# Reading a nanobody interface with replication factor A protein 3

The starting design is a 126-residue nanobody that meets its target mainly through the CDR2 and CDR3 loops. The target is replication factor A protein 3 from Lichtheimiaceae, possibly just one domain of it. All structures and binding outcomes here come from computation, and none is an experimental finding.

Target sequence: MPAVNTLTVHSLIPDQYGIDIVVKVVHPIVSVELDDNGKKVRVYEHLVGDATGCIILKSQQDLKGVIRIKKGYTQIIDGYLRLVVTNENMESISDNNVNVLLQNNLSTIKFVRKI

Starting nanobody: QVQLVESGGGLVQPGGSLRLSCAASGSDFSSYNHGWYRQAPGKQRELVAHINYRGGEYYADSVKGRFTISRDNAKNTVYLQMNSLKPEDTAVYYCNERIYSYRGGGGGYGEYTESWGQGTQVTVSS

Computed backbone of the complex, before any changes:
């Protein structure tokens, strides 16, 4: 068995790519419809996490349960950190034995660009 | 302010190789995240390869297996080794670095700075 995935929510940093992580969806936060060149696209944000902390996940899918994200990435969006994933890079996991540390929310830090 | 200087671009035939270098003029080189981006005419700048300050590497699907990012902390230099070059790799290649300063645990404020190089042209043509 190769080295186990040691990526945890606490270990996520800005501008990180190729993220392979298992998180539990805690609750939805918002959904919004956007106009992308005449196409309507619905974007969702959910609070997700693991035993080390939580982060807001941006995706185009209404999510529940425990999911594995492959090829996720982090991005500062409007000054706040988001985990981002496309629909084809998520899979549901039937084992829901994931605890979430709600107090360590990485998406509450306001980032300001220093010139 | 950090200055980034790219070099190593040029004209090469399909299947050829180039090694890009990016020399950084700042302190704390090993604490930065570094990336190579490219921009073809009429297209948006896109991430090609990235190495974070913890050593984690990432590659765009279009270059996996062909390109390798690396860095030499003693020389404050980031490299992009480009093998098996294709005409679609033709672009201006830019080096980027970002450093973040923030507290963990949420809340409060973080800061970041970002620097770009001037770019180096890579042309792959038969």
């Amino acid at each position: 068995m190769p080295a186990v995935n040691t990526l945890t929510v606490h270990s996520l940093i800005p501008d990180q790519y190729g993220i392979d992580i298992v998180v539990k969806v805690v609750h939805p936060i918002v959904s919004v419809e956007l106009d992308d060149n005449g196409k309507k696209v619905r974007v969702y944000e959910h609070l997700v996490g693991d035993a080390t902390g939580c982060i807001i996940l941006k995706s185009q899918q209404d999510l529940k349960g425990v999911i594995r994200i492959k090829k996720g990435y982090t991005q500062i969006i409007d000054g706040y950190l988001r985990l981002v994933v496309t629909n084809e890079n998520m899979e549901s996991i039937s084992d829901n034995n994931v605890n979430v540390l709600l107090q360590n929310n990485l998406s509450t830090i306001k980032f300001v660009r220093k010139i | 302010q950090v200055q980034l200087v790219e070099s190593g671009g040029g004209l090469v035939q399909p299947g050829g190789s180039l090694r890009l270098s990016c020399a950084a003029s700042g302190s704390d080189f090993s604490s930065y995240n570094h990336g190579w981006y490219r921009q073809a005419p009429g297209k948006q700048r896109e991430l090609v390869a990235h190495i974070n300050y913890r050593g984690g590497e990432y590659y765009a699907d279009s270059v996996k297996g062909r390109f390798t990012i690396s860095r030499d902390n003693a020389k404050n230099t980031v490299y992009l080794q480009m093998n098996s070059l294709k005409p679609e790799d033709t672009a201006v290649y830019y080096c980027n670095e970002r450093i973040y300063s923030y507290r963990g645990g949420g809340g409060g404020y973080g800061e970041y700075t970002e620097s770009w190089g001037q770019g180096t042209q890579v042309t792959v043509s038969s």

Numbering is sequential along each chain, with no antibody scheme. In CDR2, the binder's H50, Y53, R54 and Y58 gather around a target loop carrying I13, D15 and Y17. In CDR3, R98 forms a salt bridge with target D15, while Y100 and Y102 lie against target P14 and F111. Further along, the backbone of binder G110 and Y112 pairs with the target's K110 to K114 stretch, much like neighboring strands in a sheet.

## CDR2 and the glycine run of CDR3

The first design combines G to K at position 56 with G to H at position 107, and it scores below the start. The lysine only grazes target Y17 and G18. The histidine finds no lasting partner, and the backbone hydrogen bonds from binder positions 105, 107 and 108 disappear. Binder R103 also comes near target K114, a like charge. These changes may explain the drop, but neither mutation can be blamed alone, and both are set aside.

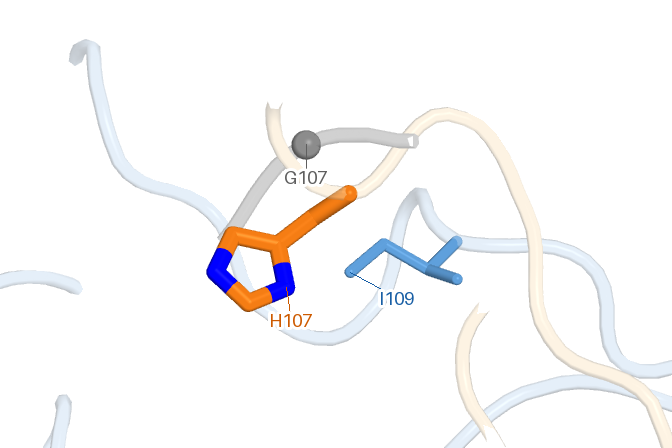
G to H at position 107 near target I109, with the old binder laid onto the new pose; in close-ups, old side chains are gray, new ones orange and target residues blue. Here and below, any dashes link polar atoms that lie close in one sampled model; the discussion ignores those that don't recur across predictions.

Changing R to Y at position 54 and G to L at position 108 is predicted to strengthen binding. Locally, both give something up. R54 had a hydrogen bond to the backbone of target S11 and rested on I13, whereas the tyrosine just brushes I13, Q16 and Y17. L108 loses the glycine's backbone bond to target K110.

The gains come elsewhere in CDR2: H50 hydrogen-bonds to target Y17, N52 settles against that ring, and Y58 reaches target Y73. A better-seated CDR2 is a plausible explanation. Both mutations carry forward.

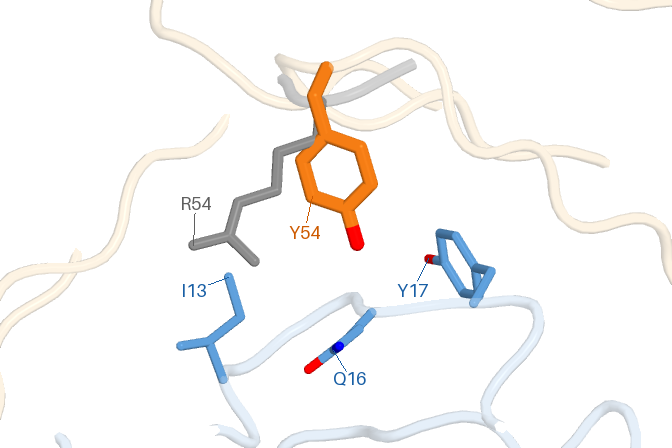
R to Y at position 54 beside target I13, Q16 and Y17, with the old binder laid onto the new pose.

Next come Y to F at position 58 and G to H at position 107, which together score above the best design so far. F58 keeps the tyrosine's contacts with target Y17 and Y73. Where the glycine only skimmed target I109, H107 now rests against target H10. Binder Y102 also gains contact with target I13 and a hydrogen bond to the L12 backbone. The histidine thus finds a partner it lacked in the first design, suggesting that its surroundings matter. Both mutations stay.

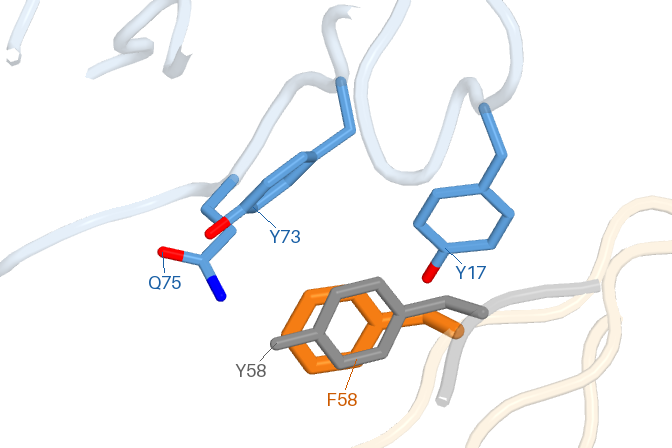
Y to F at position 58, with target Y17, Y73 and Q75.

## The far end of CDR3

With T to E at position 113, the design is superior by the score. The threonine already lay against target K114. Glutamate keeps that contact and adds a salt bridge to the lysine's positive tip. As this is the only mutation, the charge pairing is the likely source of the gain, and E113 joins the best design so far.

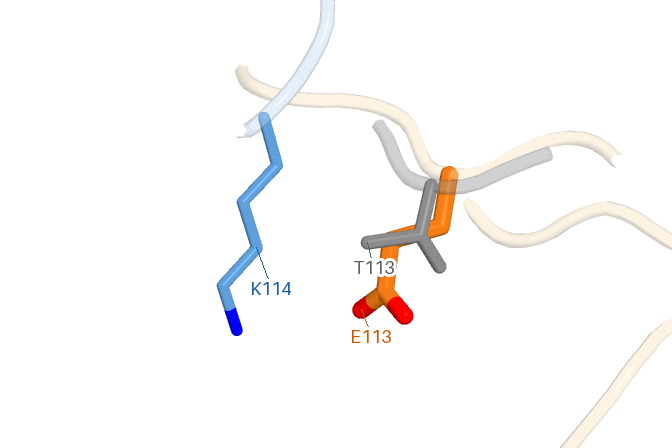
T to E at position 113, next to target K114.

## Around target D15, Y17 and F111

Replacing E with T at position 57 leaves the score about level. Either side chain makes only glancing contact with target Y17, so the charge at this CDR2 position seems to matter little. E57 remains.

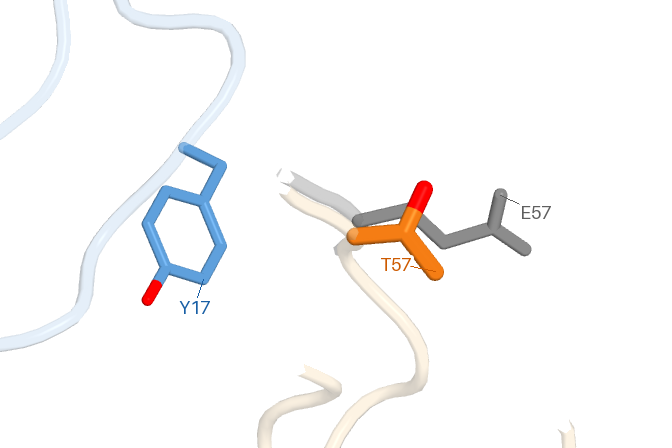
E to T at position 57, near target Y17.

A design with Y to N at position 100 and Y to T at position 112 scores far below the best so far. Y100 had spread across target P14, D15, I76 and F111, and Y112 across F111, V112 and R113. Small polar side chains cannot cover as much of this partly hydrophobic surface, which probably accounts for the fall. The variant has no reliably predicted placement, so its contacts cannot be read. Both tyrosines stay.

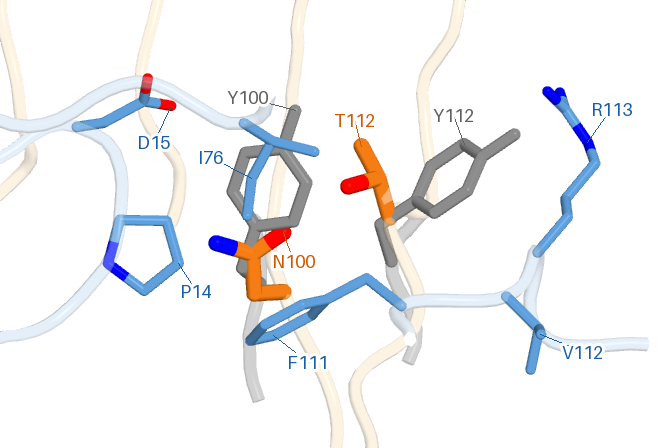
Y to N at position 100 and Y to T at position 112, laid onto the earlier pose, with target P14, D15, I76, F111, V112 and R113.

H to M at position 50 is predicted to weaken binding. The histidine touches target D15 and Y17 and hydrogen-bonds to the latter. Methionine still lies against Y17 but loses the rest, and a salt bridge gained between binder E114 and target R113 does not make up the difference. This spot appears to need polar character as well as bulk, and H50 is retained.

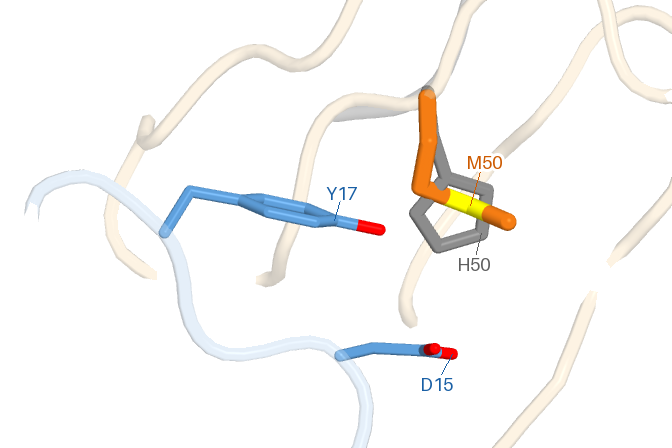
H to M at position 50, with target D15 and Y17.

## Along the CDR3 loop

The score hardly moves for I to L at position 99. Although it sits between R98 and Y100, which both engage the target, neither residue at 99 makes a persistent contact. The swap is chemically mild and is not adopted.

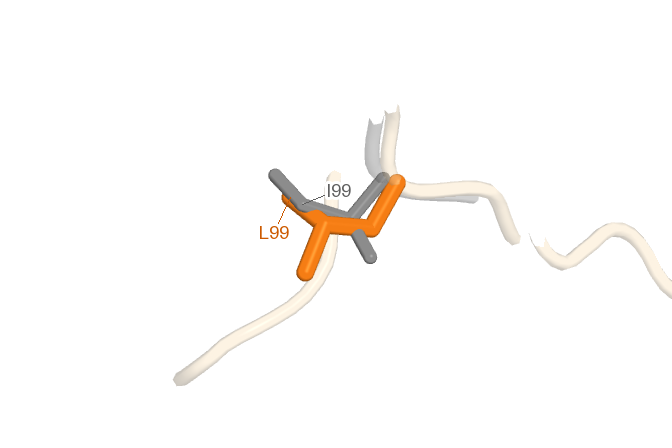
I to L at position 99, with no target residue close enough to draw.

Mutating Y to R at position 102 gives a design that is inferior by the score. The tyrosine nestles among target I13, I109 and F111 and hydrogen-bonds to the L12 backbone. Arginine keeps only the I109 contact, and binder H107 loses touch with target H10 and I109. A flexible, charged chain seems a poor substitute for a ring in this hydrophobic patch, so Y102 stays.

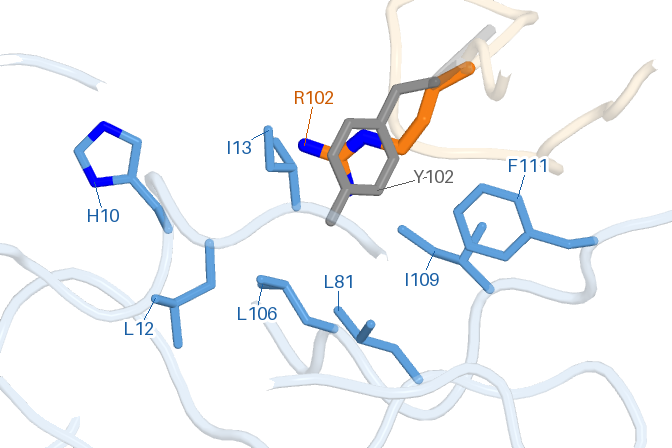
Y to R at position 102, among target H10, L12, I13, L81, L106, I109 and F111.

Together, Y to R at position 100 and Y to F at position 109 are predicted to weaken binding sharply. No dependable pose emerges, and the pair is dropped. Binder Y109 had only fringe contact with target I109 and K110, and phenylalanine preserves its ring. The likelier cause is the loss of Y100's broad footprint, even though arginine might seem a natural partner for target D15.

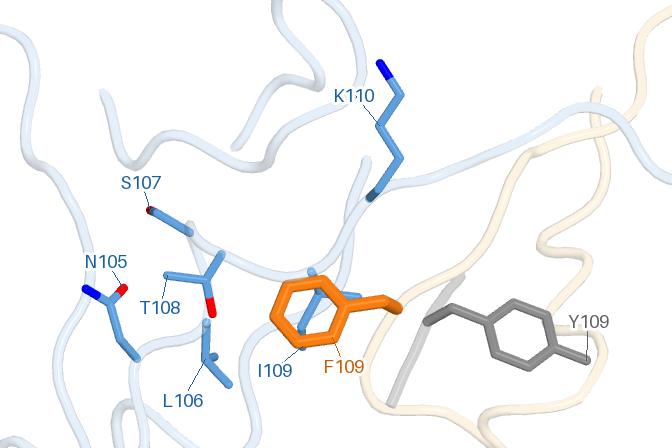
Y to F at position 109, laid onto the earlier pose, beside target N105 through K110.

The pairing of Y to L at position 54 and Y to T at position 102 lands far below the best design so far. Y54, which by now rests against target M1, gives way to a leucine with no stable contact. T102 loses the tyrosine's entire hold on the target, and H107 again leaves target H10 and I109. That echoes the arginine result and suggests that Y102 helps position the loop, although position 54 may share the cost. Neither mutation is kept.

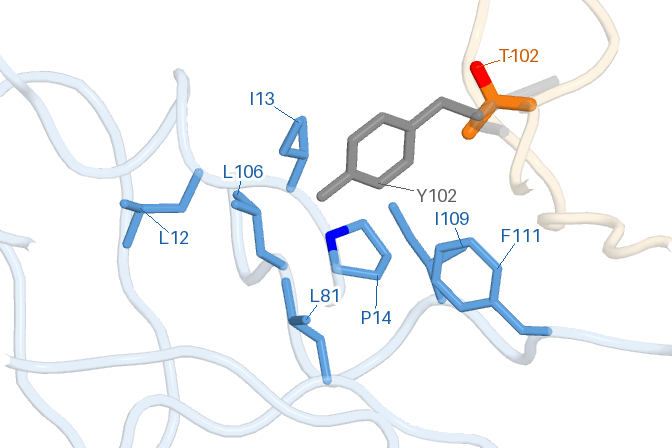
Y to T at position 102, with target L12, I13, P14, L81, L106, I109 and F111.

## The aromatic contacts and their neighbors

N to D at position 52, combined with F to L at position 58, is far inferior by the score. N52 donates a hydrogen bond to the backbone of target D15, which a charged aspartate cannot do. D52 instead bonds to the Y17 backbone and touches Q16, while binder N33 in CDR1 shifts its hydrogen bond from D15's side chain to its backbone. L58 still meets target Y17 but no longer Y73. The rearranged polar network and the missing ring could both contribute, and the design is set aside.

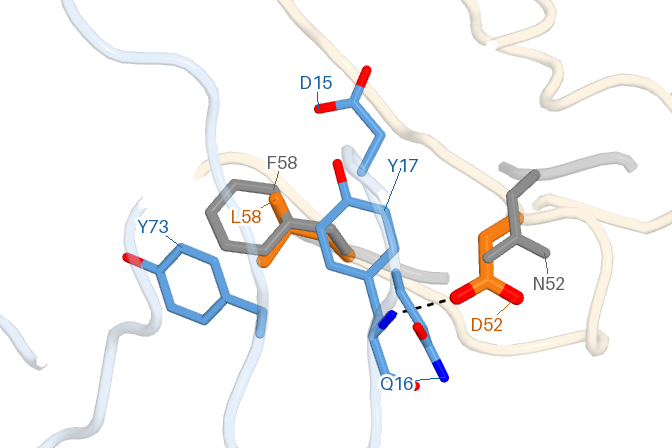
N to D at position 52 and F to L at position 58, with target D15, Q16, Y17 and Y73.

A large loss of binding is predicted for Y to L at position 100 with Y to E at position 112. Again the model cannot place the binder with confidence. Leucine is hydrophobic and glutamate could in principle pair with target R113, but together they do not replace the rings flanking target F111. Shape and surface area may matter more here than matching polarity. The tyrosines remain.

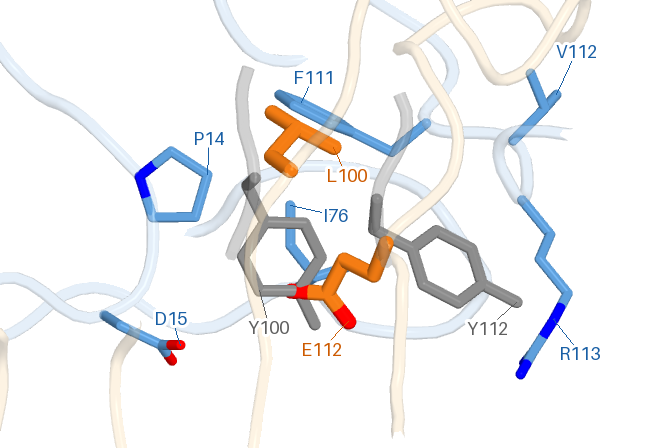
Y to L at position 100 and Y to E at position 112, laid onto the earlier pose, with target P14, D15, I76, F111, V112 and R113.

With Y to H at position 54 and G to Q at position 110, the design scores far below the best so far. H54 loses the contact with target M1. Q110 keeps the backbone bonds to target K110 and V112 and adds contact with F111, but binder Y102 comes away from target L12, I13 and I109. One reading is that the new side chain crowds Y102, though the two mutations cannot be separated. Neither carries forward.

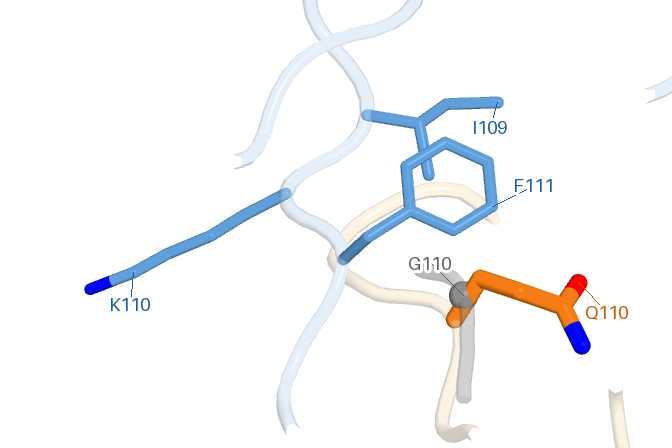
G to Q at position 110, beside target I109, K110 and F111.

E to P at position 57 plus Y to S at position 112 is predicted to weaken binding. Proline gives up a marginal contact with target Y17. Serine preserves the backbone pairing with target V112 and K114 but loses the ring's packing against F111, V112 and R113. The N33 bond to target D15 and the H107 contact with target H10 also go, and the design is not kept.

Still, a pose survives without Y112. This hints that replacing Y100 did most of the damage when both tyrosines changed.

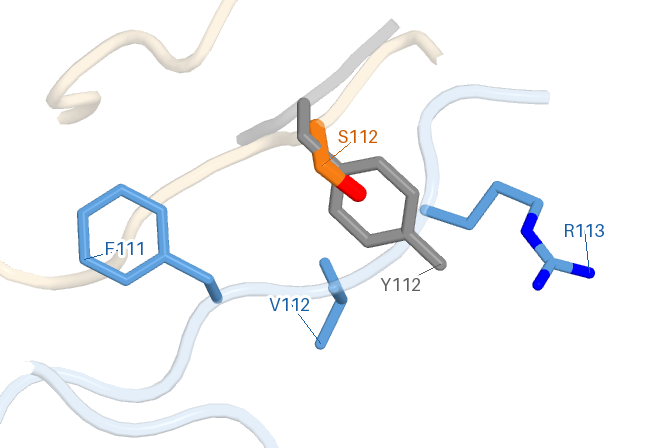
Y to S at position 112, with target F111, V112 and R113.

## CDR1 and CDR2 at the D15 loop

Changing N to D at position 33 and N to L at position 52 makes the design much inferior by the score. N33's hydrogen bond to target D15 becomes a close approach between negative charges. L52 stays against target Y17 but has no polar group to bond with the D15 backbone. Repulsion and lost hydrogen bonding probably both count, and the asparagines stay.

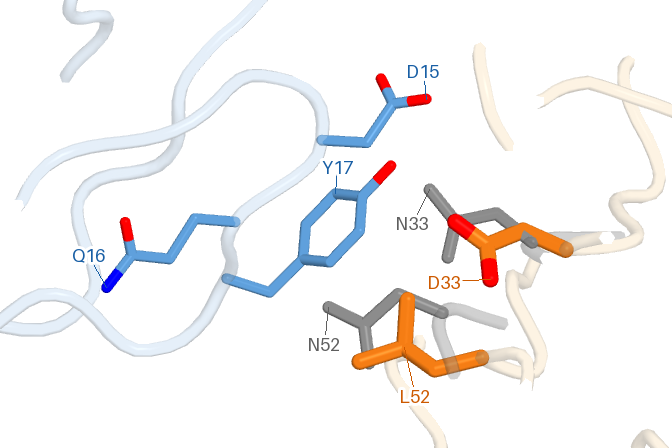
N to D at position 33 and N to L at position 52, with target D15, Q16 and Y17.

F to Y at position 58 scores about the same as the best design so far, so F58 is left in place. Either ring contacts target Y17 and Y73, and the hydroxyl seems unimportant. Because this undoes one of the earlier paired mutations at 58 and 107, it points to H107 as the probable source of that gain.

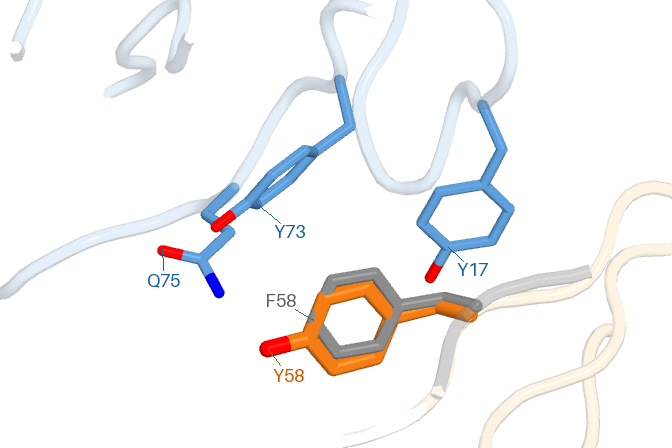
F to Y at position 58, with target Y17, Y73 and Q75.

## What this target asks of a binder

The best design overall carries Y54, F58, H107, L108 and E113. It scores far above the start, and its interface is predicted with confidence.

Final nanobody: QVQLVESGGGLVQPGGSLRLSCAASGSDFSSYNHGWYRQAPGKQRELVAHINYYGGEFYADSVKGRFTISRDNAKNTVYLQMNSLKPEDTAVYYCNERIYSYRGGGHLYGEYEESWGQGTQVTVSS

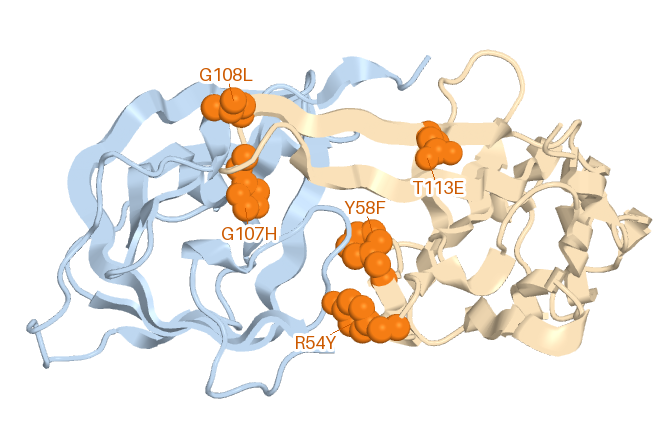
The final complex, with the target pale blue, the binder pale orange and side chains that differ from the start as orange spheres.

The predictions favor aromatic coverage around target F111, by tyrosines at binder positions 100, 102 and 112. Every design replacing one of them scores lower, and those replacing Y100, always alongside another mutation, lose a reliable pose. They also favor backbone pairing with target K110 to K114, with glycine the safer choice at binder position 110, an acid at 113 facing target K114, and histidine at 107 beside target H10 and I109.

Around target D15 and Y17, the preferred side chains are hydrogen-bonding N33, H50 and N52, the positive R98, and either F or Y at 58. Y54 is worth keeping, though it is never tested alone. Positions 57 and 99 tolerate threonine and leucine, respectively. The changes to avoid, by these predictions, are adding acids near target D15, trading its polar partners for hydrophobic ones, and swapping the central rings for smaller or charged side chains.